Researcher: The target is the Activator of Hsp90 ATPase homologue 1/2-like C-terminal domain-containing protein.

Target sequence: MKTKTIRQSATFKAVPHDVYEALMDSKKHGQFTGGEADISREVGGRFTAYDGYIEGVNLELVPDNKIVQSWRGSDWPEGHYSRATFSLEKTPSGTRLTFTQTGVPEEFYADISRGWRDYYWGPMKEVLQK

Starting minibinder: QIIFSARLSLLRATAARILARQASQADPGERPRYVEKLREVLESGTGSPRWYLRSDGDRPTVLSEEELQ

Computed backbone of the complex, before any changes:
Amino acid sequence: MKTKTIRQSATFKAVPHDVYEALMDSKKHGQFTGGEADISREVGGRFTAYDGYIEGVNLELVPDNKIVQSWRGSDWPEGHYSRATFSLEKTPSGTRLTFTQTGVPEEFYADISRGWRDYYWGPMKEVLQK
Amino acid sequence: QIIFSARLSLLRATAARILARQASQADPGERPRYVEKLREVLESGTGSPRWYLRSDGDRPTVLSEEELQ
Repeated sequence: MKTKTIRQSATFKAVPHDVYEALMDSKKHGQFTGGEADISREVGGRFTAYDGYIEGVNLELVPDNKIVQSWRGSDWPEGHYSRATFSLEKTPSGTRLTFTQTGVPEEFYADISRGWRDYYWGPMKEVLQK
Repeated sequence: QIIFSARLSLLRATAARILARQASQADPGERPRYVEKLREVLESGTGSPRWYLRSDGDRPTVLSEEELQ
């Protein structure tokens, strides 16, 4: 199976803690995406998001700085996971998020890549900048 | 009842369901924003299974073929 890597960045007028919590807190995650989320705060814990379309496991968690997760959409080839990394850097005006996702099946790449922009970064900017 | 259908990937169908739910729960002033986003997802979609838009008054719902049973 051919895979591709997504590499994106986004900036937020919020401190790294607020960005980290938006991604890791089930209620905040659900609020900005509009879809239900159930997210363990533990390394090795499972998560679901976006009304159950997304699921995976927390592989590495560095509070306010880094999240690494195994990650798949429910329509991906059975048993196949990508690896998603969210890196947060404090800036004078807020936070820069650098996002890398390796192992995305080629046939899903365009939809997933656009989805991060449309369903995650955009809505996050709206709720974090208010 | 059924006023539109489109072929959508599961990701796009999920987004459409979320937007329909947001539109149904939104205050009247915010509802058009969600309806516009829903239209964009439905019109730009390609995919294998067909999904259906049902309108009950001003409240949209997105359903699979199985859910219409």

Modeller: All structures and binding effects here are computed, not measured.

Researcher: Does P60L in the binder weaken or strengthen binding?

Modeller: It greatly strengthens predicted binding and is carried forward. Position 60 lies in the binder's third strand, where neither proline nor leucine keeps contact with the target, so the contacts don't explain the gain.

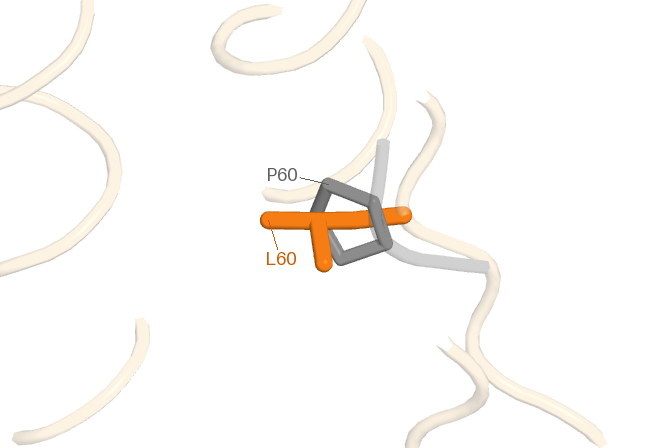
P60L, with the old side chain gray and the new one orange; target residues, blue in close-ups, are too distant to appear here. Here and below, any dashes link polar atoms that lie close in one sampled model; the text follows the consensus of the predictions, so the two can differ.

Researcher: Is I18M favourable or unfavourable for binding?

Modeller: Strongly unfavourable in the prediction, so I18 stays. In the binder's first helix, it rests against the target's G34, G35, Y50 and D51. Methionine reaches the same residues, which suggests that isoleucine's compact, branched shape suits these loops better than a flexible chain.

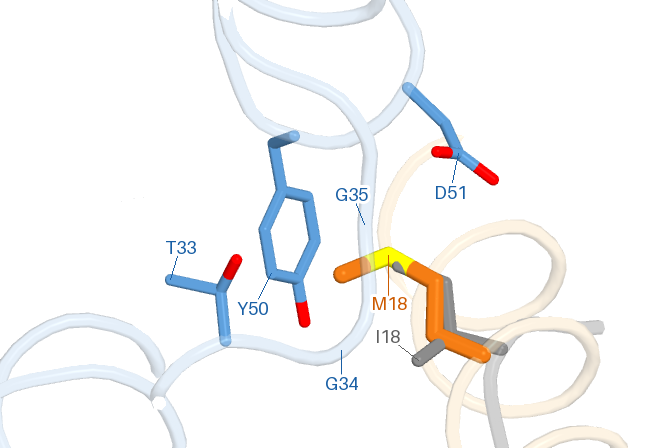
I18M beside target residues T33, G34, G35, Y50 and D51.

Researcher: Were the binder to carry K37I, how would it fare against the best design so far?

Modeller: Likely far worse, so K37 stays. This lysine in the binder's second helix forms a salt bridge with target E126. Isoleucine loses it, and binder R33 loses its own bridge to E126 too. Positive charge at 37 may help hold this helix against the target.

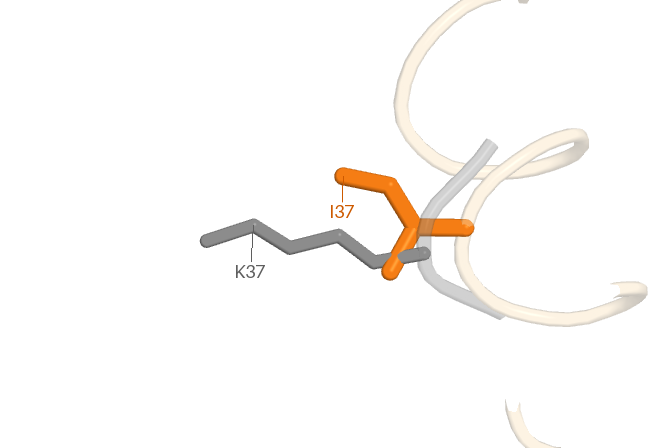
K37I, with the old binder laid onto the new pose and no target residue near enough to draw.

Researcher: Would A15I+R21H+R33I+K37R outcompete the best design so far?

Modeller: No, it is predicted to lose badly and is dropped. Binder I15 still meets target Y50 and Y119, but H21 gives up target G34 and D51, and neither I33 nor R37 holds target E126. Binder L11 also leaves both tyrosines and S9 loses its hydrogen bond to target D111, though L10 gains target S74. Extra bulk at 15 may displace the helix, but this step isolates no single cause.

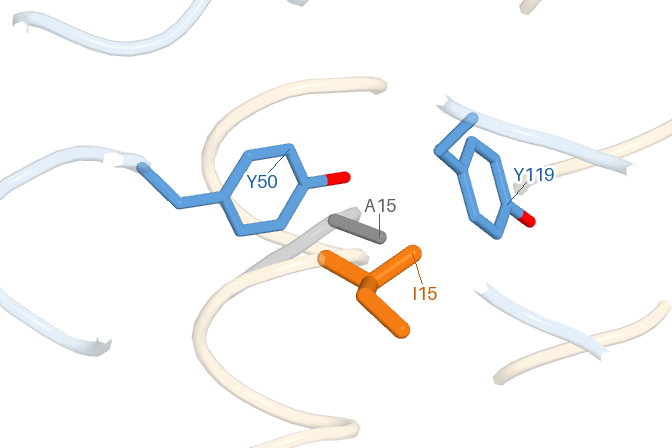
A15I beside target residues Y50 and Y119.

Researcher: Does the I18Y variant bind more tightly than the best design so far?

Modeller: No, far less tightly by prediction, and I18 remains. The variant cannot be placed reliably on the target, so its contacts are unknown. A large ring plausibly doesn't fit where isoleucine meets the target's G34, G35, Y50 and D51.

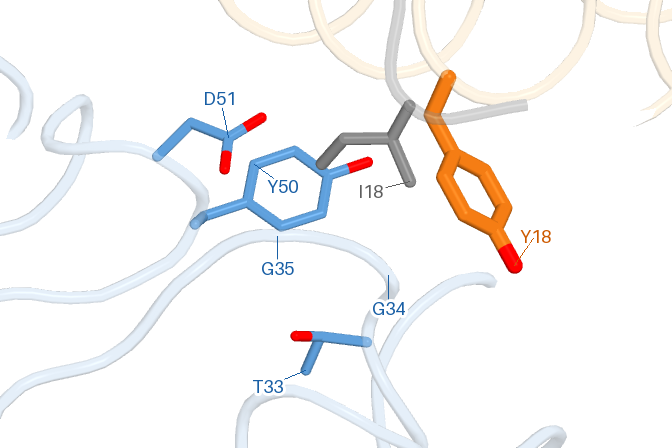
I18Y with target residues T33, G34, G35, Y50 and D51.

Researcher: Does R21K weaken or strengthen binding?

Modeller: Neither; predicted binding is steady, and R21 is retained. From the binder's first helix, arginine hydrogen-bonds to the backbone of target G34 and pairs with target D51. Lysine only grazes both, so those exact bonds seem dispensable, at least while the positive charge remains.

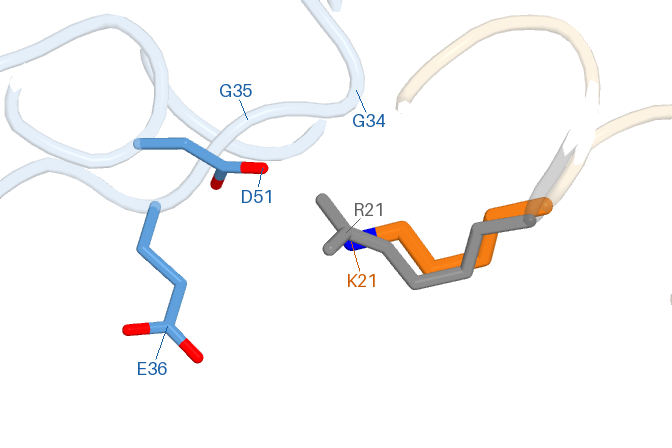
R21K near target residues G34, G35, E36 and D51.

Researcher: Is L11K favourable or unfavourable?

Modeller: It is computed to be very unfavourable and is discarded. L11, in the binder's first helix, nestles among target Y50, Y53, D111, I112 and Y119. Lysine loses Y50 and Y119 while hydrogen-bonding to D111's backbone. Binder R12 gains a salt bridge to D111 and L10 meets target S74, but binder S9 and K37 lose their bonds to D111 and E126. The new contacts probably cannot repay the cost of putting a charge in a largely hydrophobic pocket.

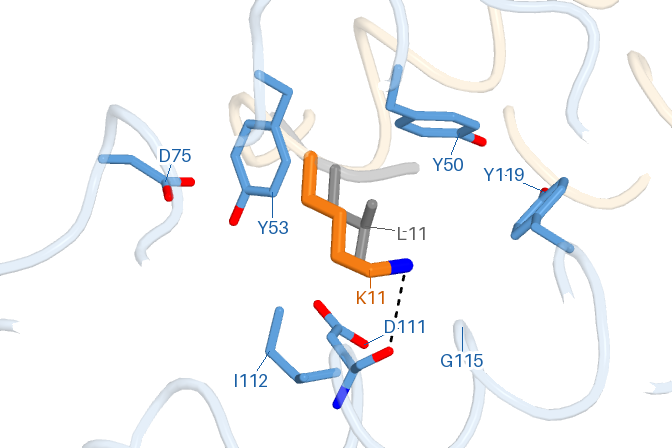
L11K among target residues Y50, Y53, D111, I112 and Y119.

Researcher: How would a binder carrying E36A fare?

Modeller: Likely on par with the best design so far, which keeps E36. Neither side chain at this position in the binder's second helix has lasting contact with the target, consistent with a neutral result.

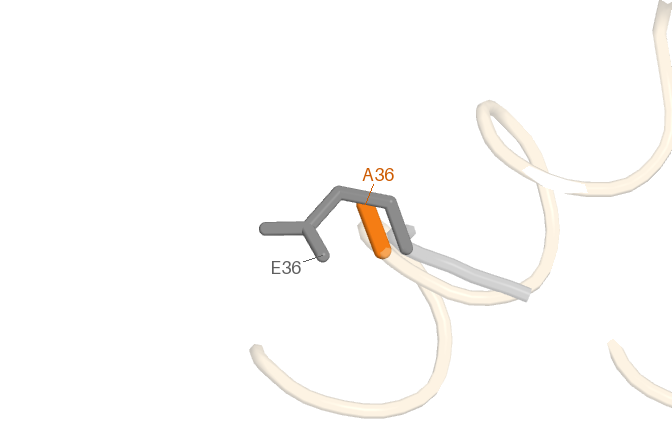
E36A, with no target residue close enough to show.

Researcher: Would K37R alone outcompete the best design so far?

Modeller: Plausibly not; they look evenly matched in the prediction, so K37 stays. Arginine preserves the salt bridge to target E126 that isoleucine loses, suggesting that either positive side chain can serve here.

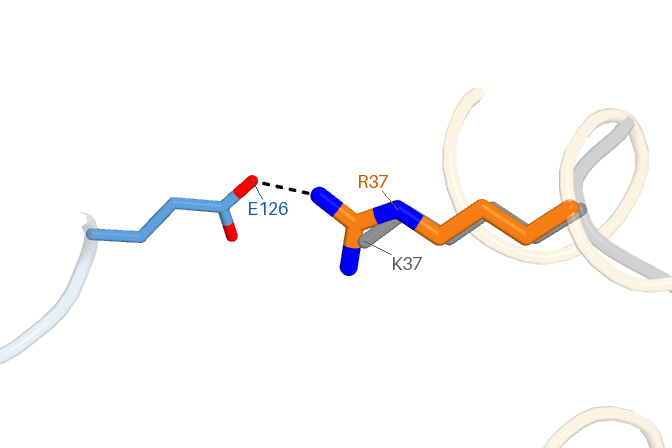
K37R beside target residue E126.

Researcher: Does the R12A variant bind more tightly?

Modeller: No, it is expected to bind about as tightly, and isn't adopted. R12, in the binder's first helix, sits near the target's R114, another positive charge. Alanine removes that potential repulsion but makes no stable contact of its own. Removing the charge is apparently not enough.

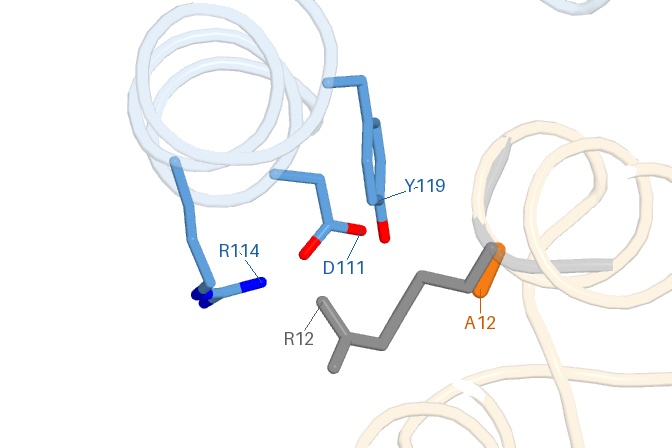
R12A near target residues D111, R114 and Y119.

Researcher: Does L11Y weaken or strengthen binding?

Modeller: Neither; modelled binding holds steady, and L11 stays. Tyrosine keeps all of leucine's partners and adds target G115, while binder R12 settles against target D111. The pocket seems to accept an aromatic ring, though the added contact brings no clear benefit.

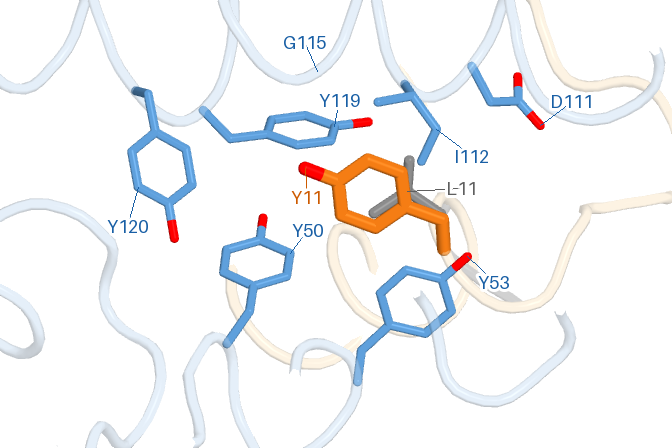
L11Y among target residues Y50, Y53, D111, I112, G115 and Y119.

Researcher: Is L11V+R12F+R21E+Q22I favourable or unfavourable?

Modeller: Highly unfavourable as predicted, so none of these first-helix substitutions is kept. Binder V11 retains only Y53 from the target pocket, while F12 lies against target D111, R114 and Y119. Binder E21 loses target G34 and D51, and I22 brushes G34, where glutamine brushes both T33 and G34. Binder S44 gains a hydrogen bond to R114, but K37 loses its salt bridge. An underfilled pocket and a negative charge near D51 are plausible causes that this step cannot separate.

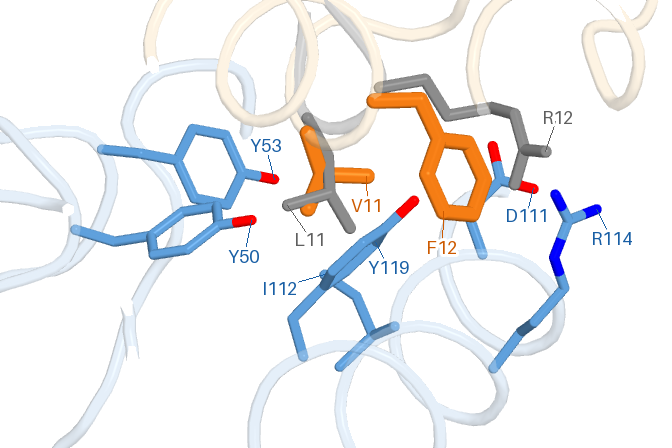
L11V+R12F with target residues Y50, Y53, D111, I112, R114 and Y119.

Researcher: Were the binder to carry R12Q, how would it fare?

Modeller: Likely better than the best design so far, and it joins P60L. Glutamine removes the positive charge near target R114 and lightly touches target D111. Since alanine also removes the charge without helping, a neutral polar chain may suit this charged patch, though so faint a contact explains little.

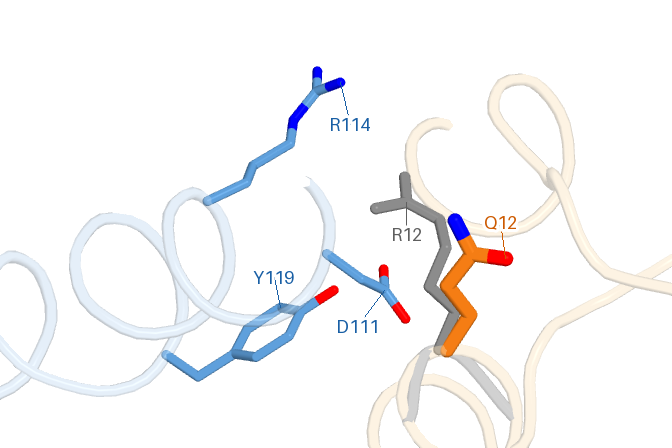
R12Q near target residues D111, R114 and Y119.

Researcher: Would L11M+Q12Y+A15Y+I18F outcompete the best design so far?

Modeller: No, it is expected to lose by a wide margin and is set aside. No dependable bound arrangement emerges, so the new contacts are unknown. Binder L11, A15 and I18 all lie against target Y50, and adding rings along that face may overcrowd it, but no one substitution can be blamed.

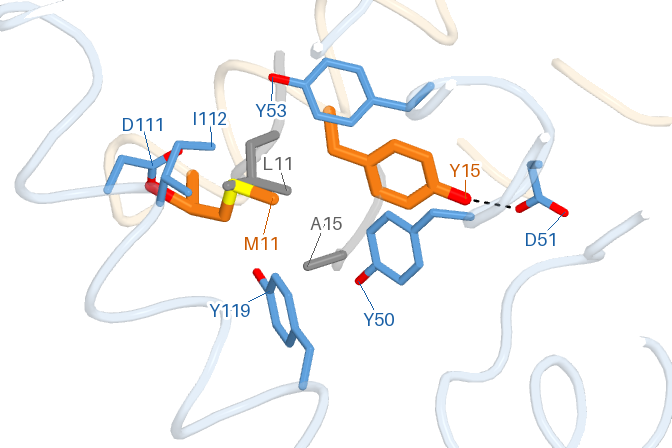
L11M+A15Y with target residues Y50, D51, Y53, D111, I112 and Y119.

Researcher: Does T14F+A15T+I18L+R21Y bind more tightly than the best design so far?

Modeller: No, much less tightly in the model, and it is dropped. Along the binder's first helix, F14 adds target D51 and Y53 to threonine's contact with Y50. Binder T15 hydrogen-bonds to Y50 and still meets Y119, L18 keeps isoleucine's partners, and Y21 trades arginine's bonds for a faint touch on G34. Binder L10, L19 and Q22 gain target S74, Y119 and G34, respectively. However, binder L11 loses target I112 and Y119, and S9 its hydrogen bond. Together, the substitutions may unseat L11 at a cost the new contacts cannot offset.

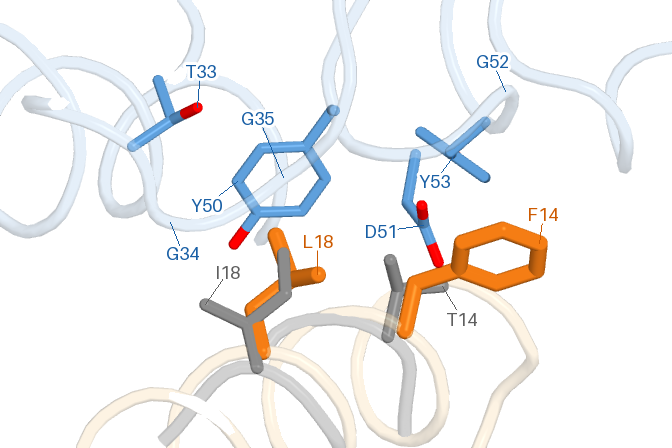
I18L+T14F beside target residues G34, G35, Y50, D51 and Y53.

Researcher: Does R33K+P49D+D56E+L68A weaken or strengthen binding?

Modeller: It strengthens predicted binding, and the whole set is kept. K33, in the binder's second helix, preserves arginine's salt bridge to target E126, and binder Q22 now rests against target G34. Binder positions 49 and 56 in the second strand and 68 in a loop have no persistent target contact before or after. The contacts leave the gain largely unexplained, and no single substitution can be credited.

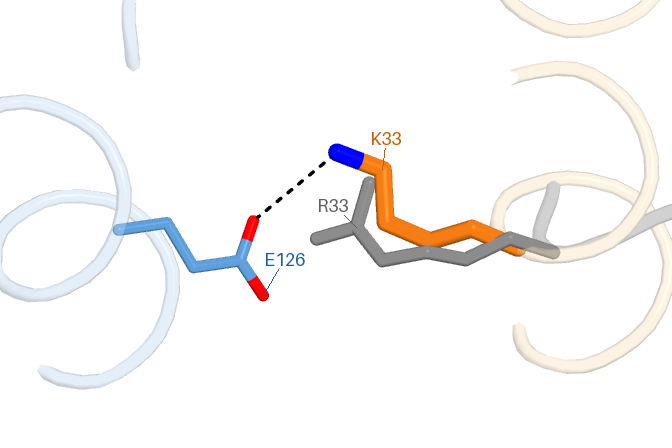
R33K beside target residue E126.

Researcher: Which design is best overall?

Modeller: The one carrying R12Q+R33K+P49D+D56E+P60L+L68A. It is predicted to bind far better than the start, with a confidently modelled interface.

Its sequence: QIIFSARLSLLQATAARILARQASQADPGERPKYVEKLREVLESGTGSDRWYLRSEGDRLTVLSEEEAQ

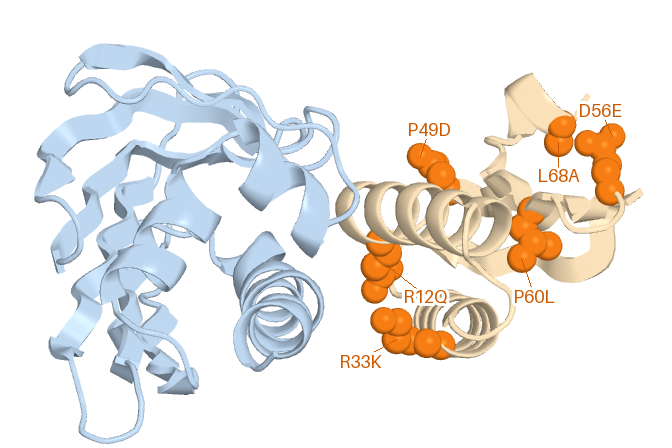
The whole final complex, with the target pale blue, the binder pale orange and side chains that differ from the start as orange spheres.

Researcher: What does this target want from a binder?

Modeller: The predictions favour a helix fitted closely to the target's Y50, Y53 and Y119. Binder position 11 suits leucine or tyrosine, and 18 prefers isoleucine to methionine or tyrosine against the target's G34 and G35. Small T14 and A15 complete that face, though their replacements appear only in combinations. Binder L10 covers target Y53 and D75, and S9 hydrogen-bonds to target D111.

Around that core, they favour glutamine at binder position 12, a positive side chain at 21 near target D51, and lysine or arginine at 33 and 37 facing target E126. Leucine at 60 also helps, for reasons the contacts don't reveal. They disfavour lysine at 11, several bulky additions at once along the first helix, and losing the charge pairing with E126.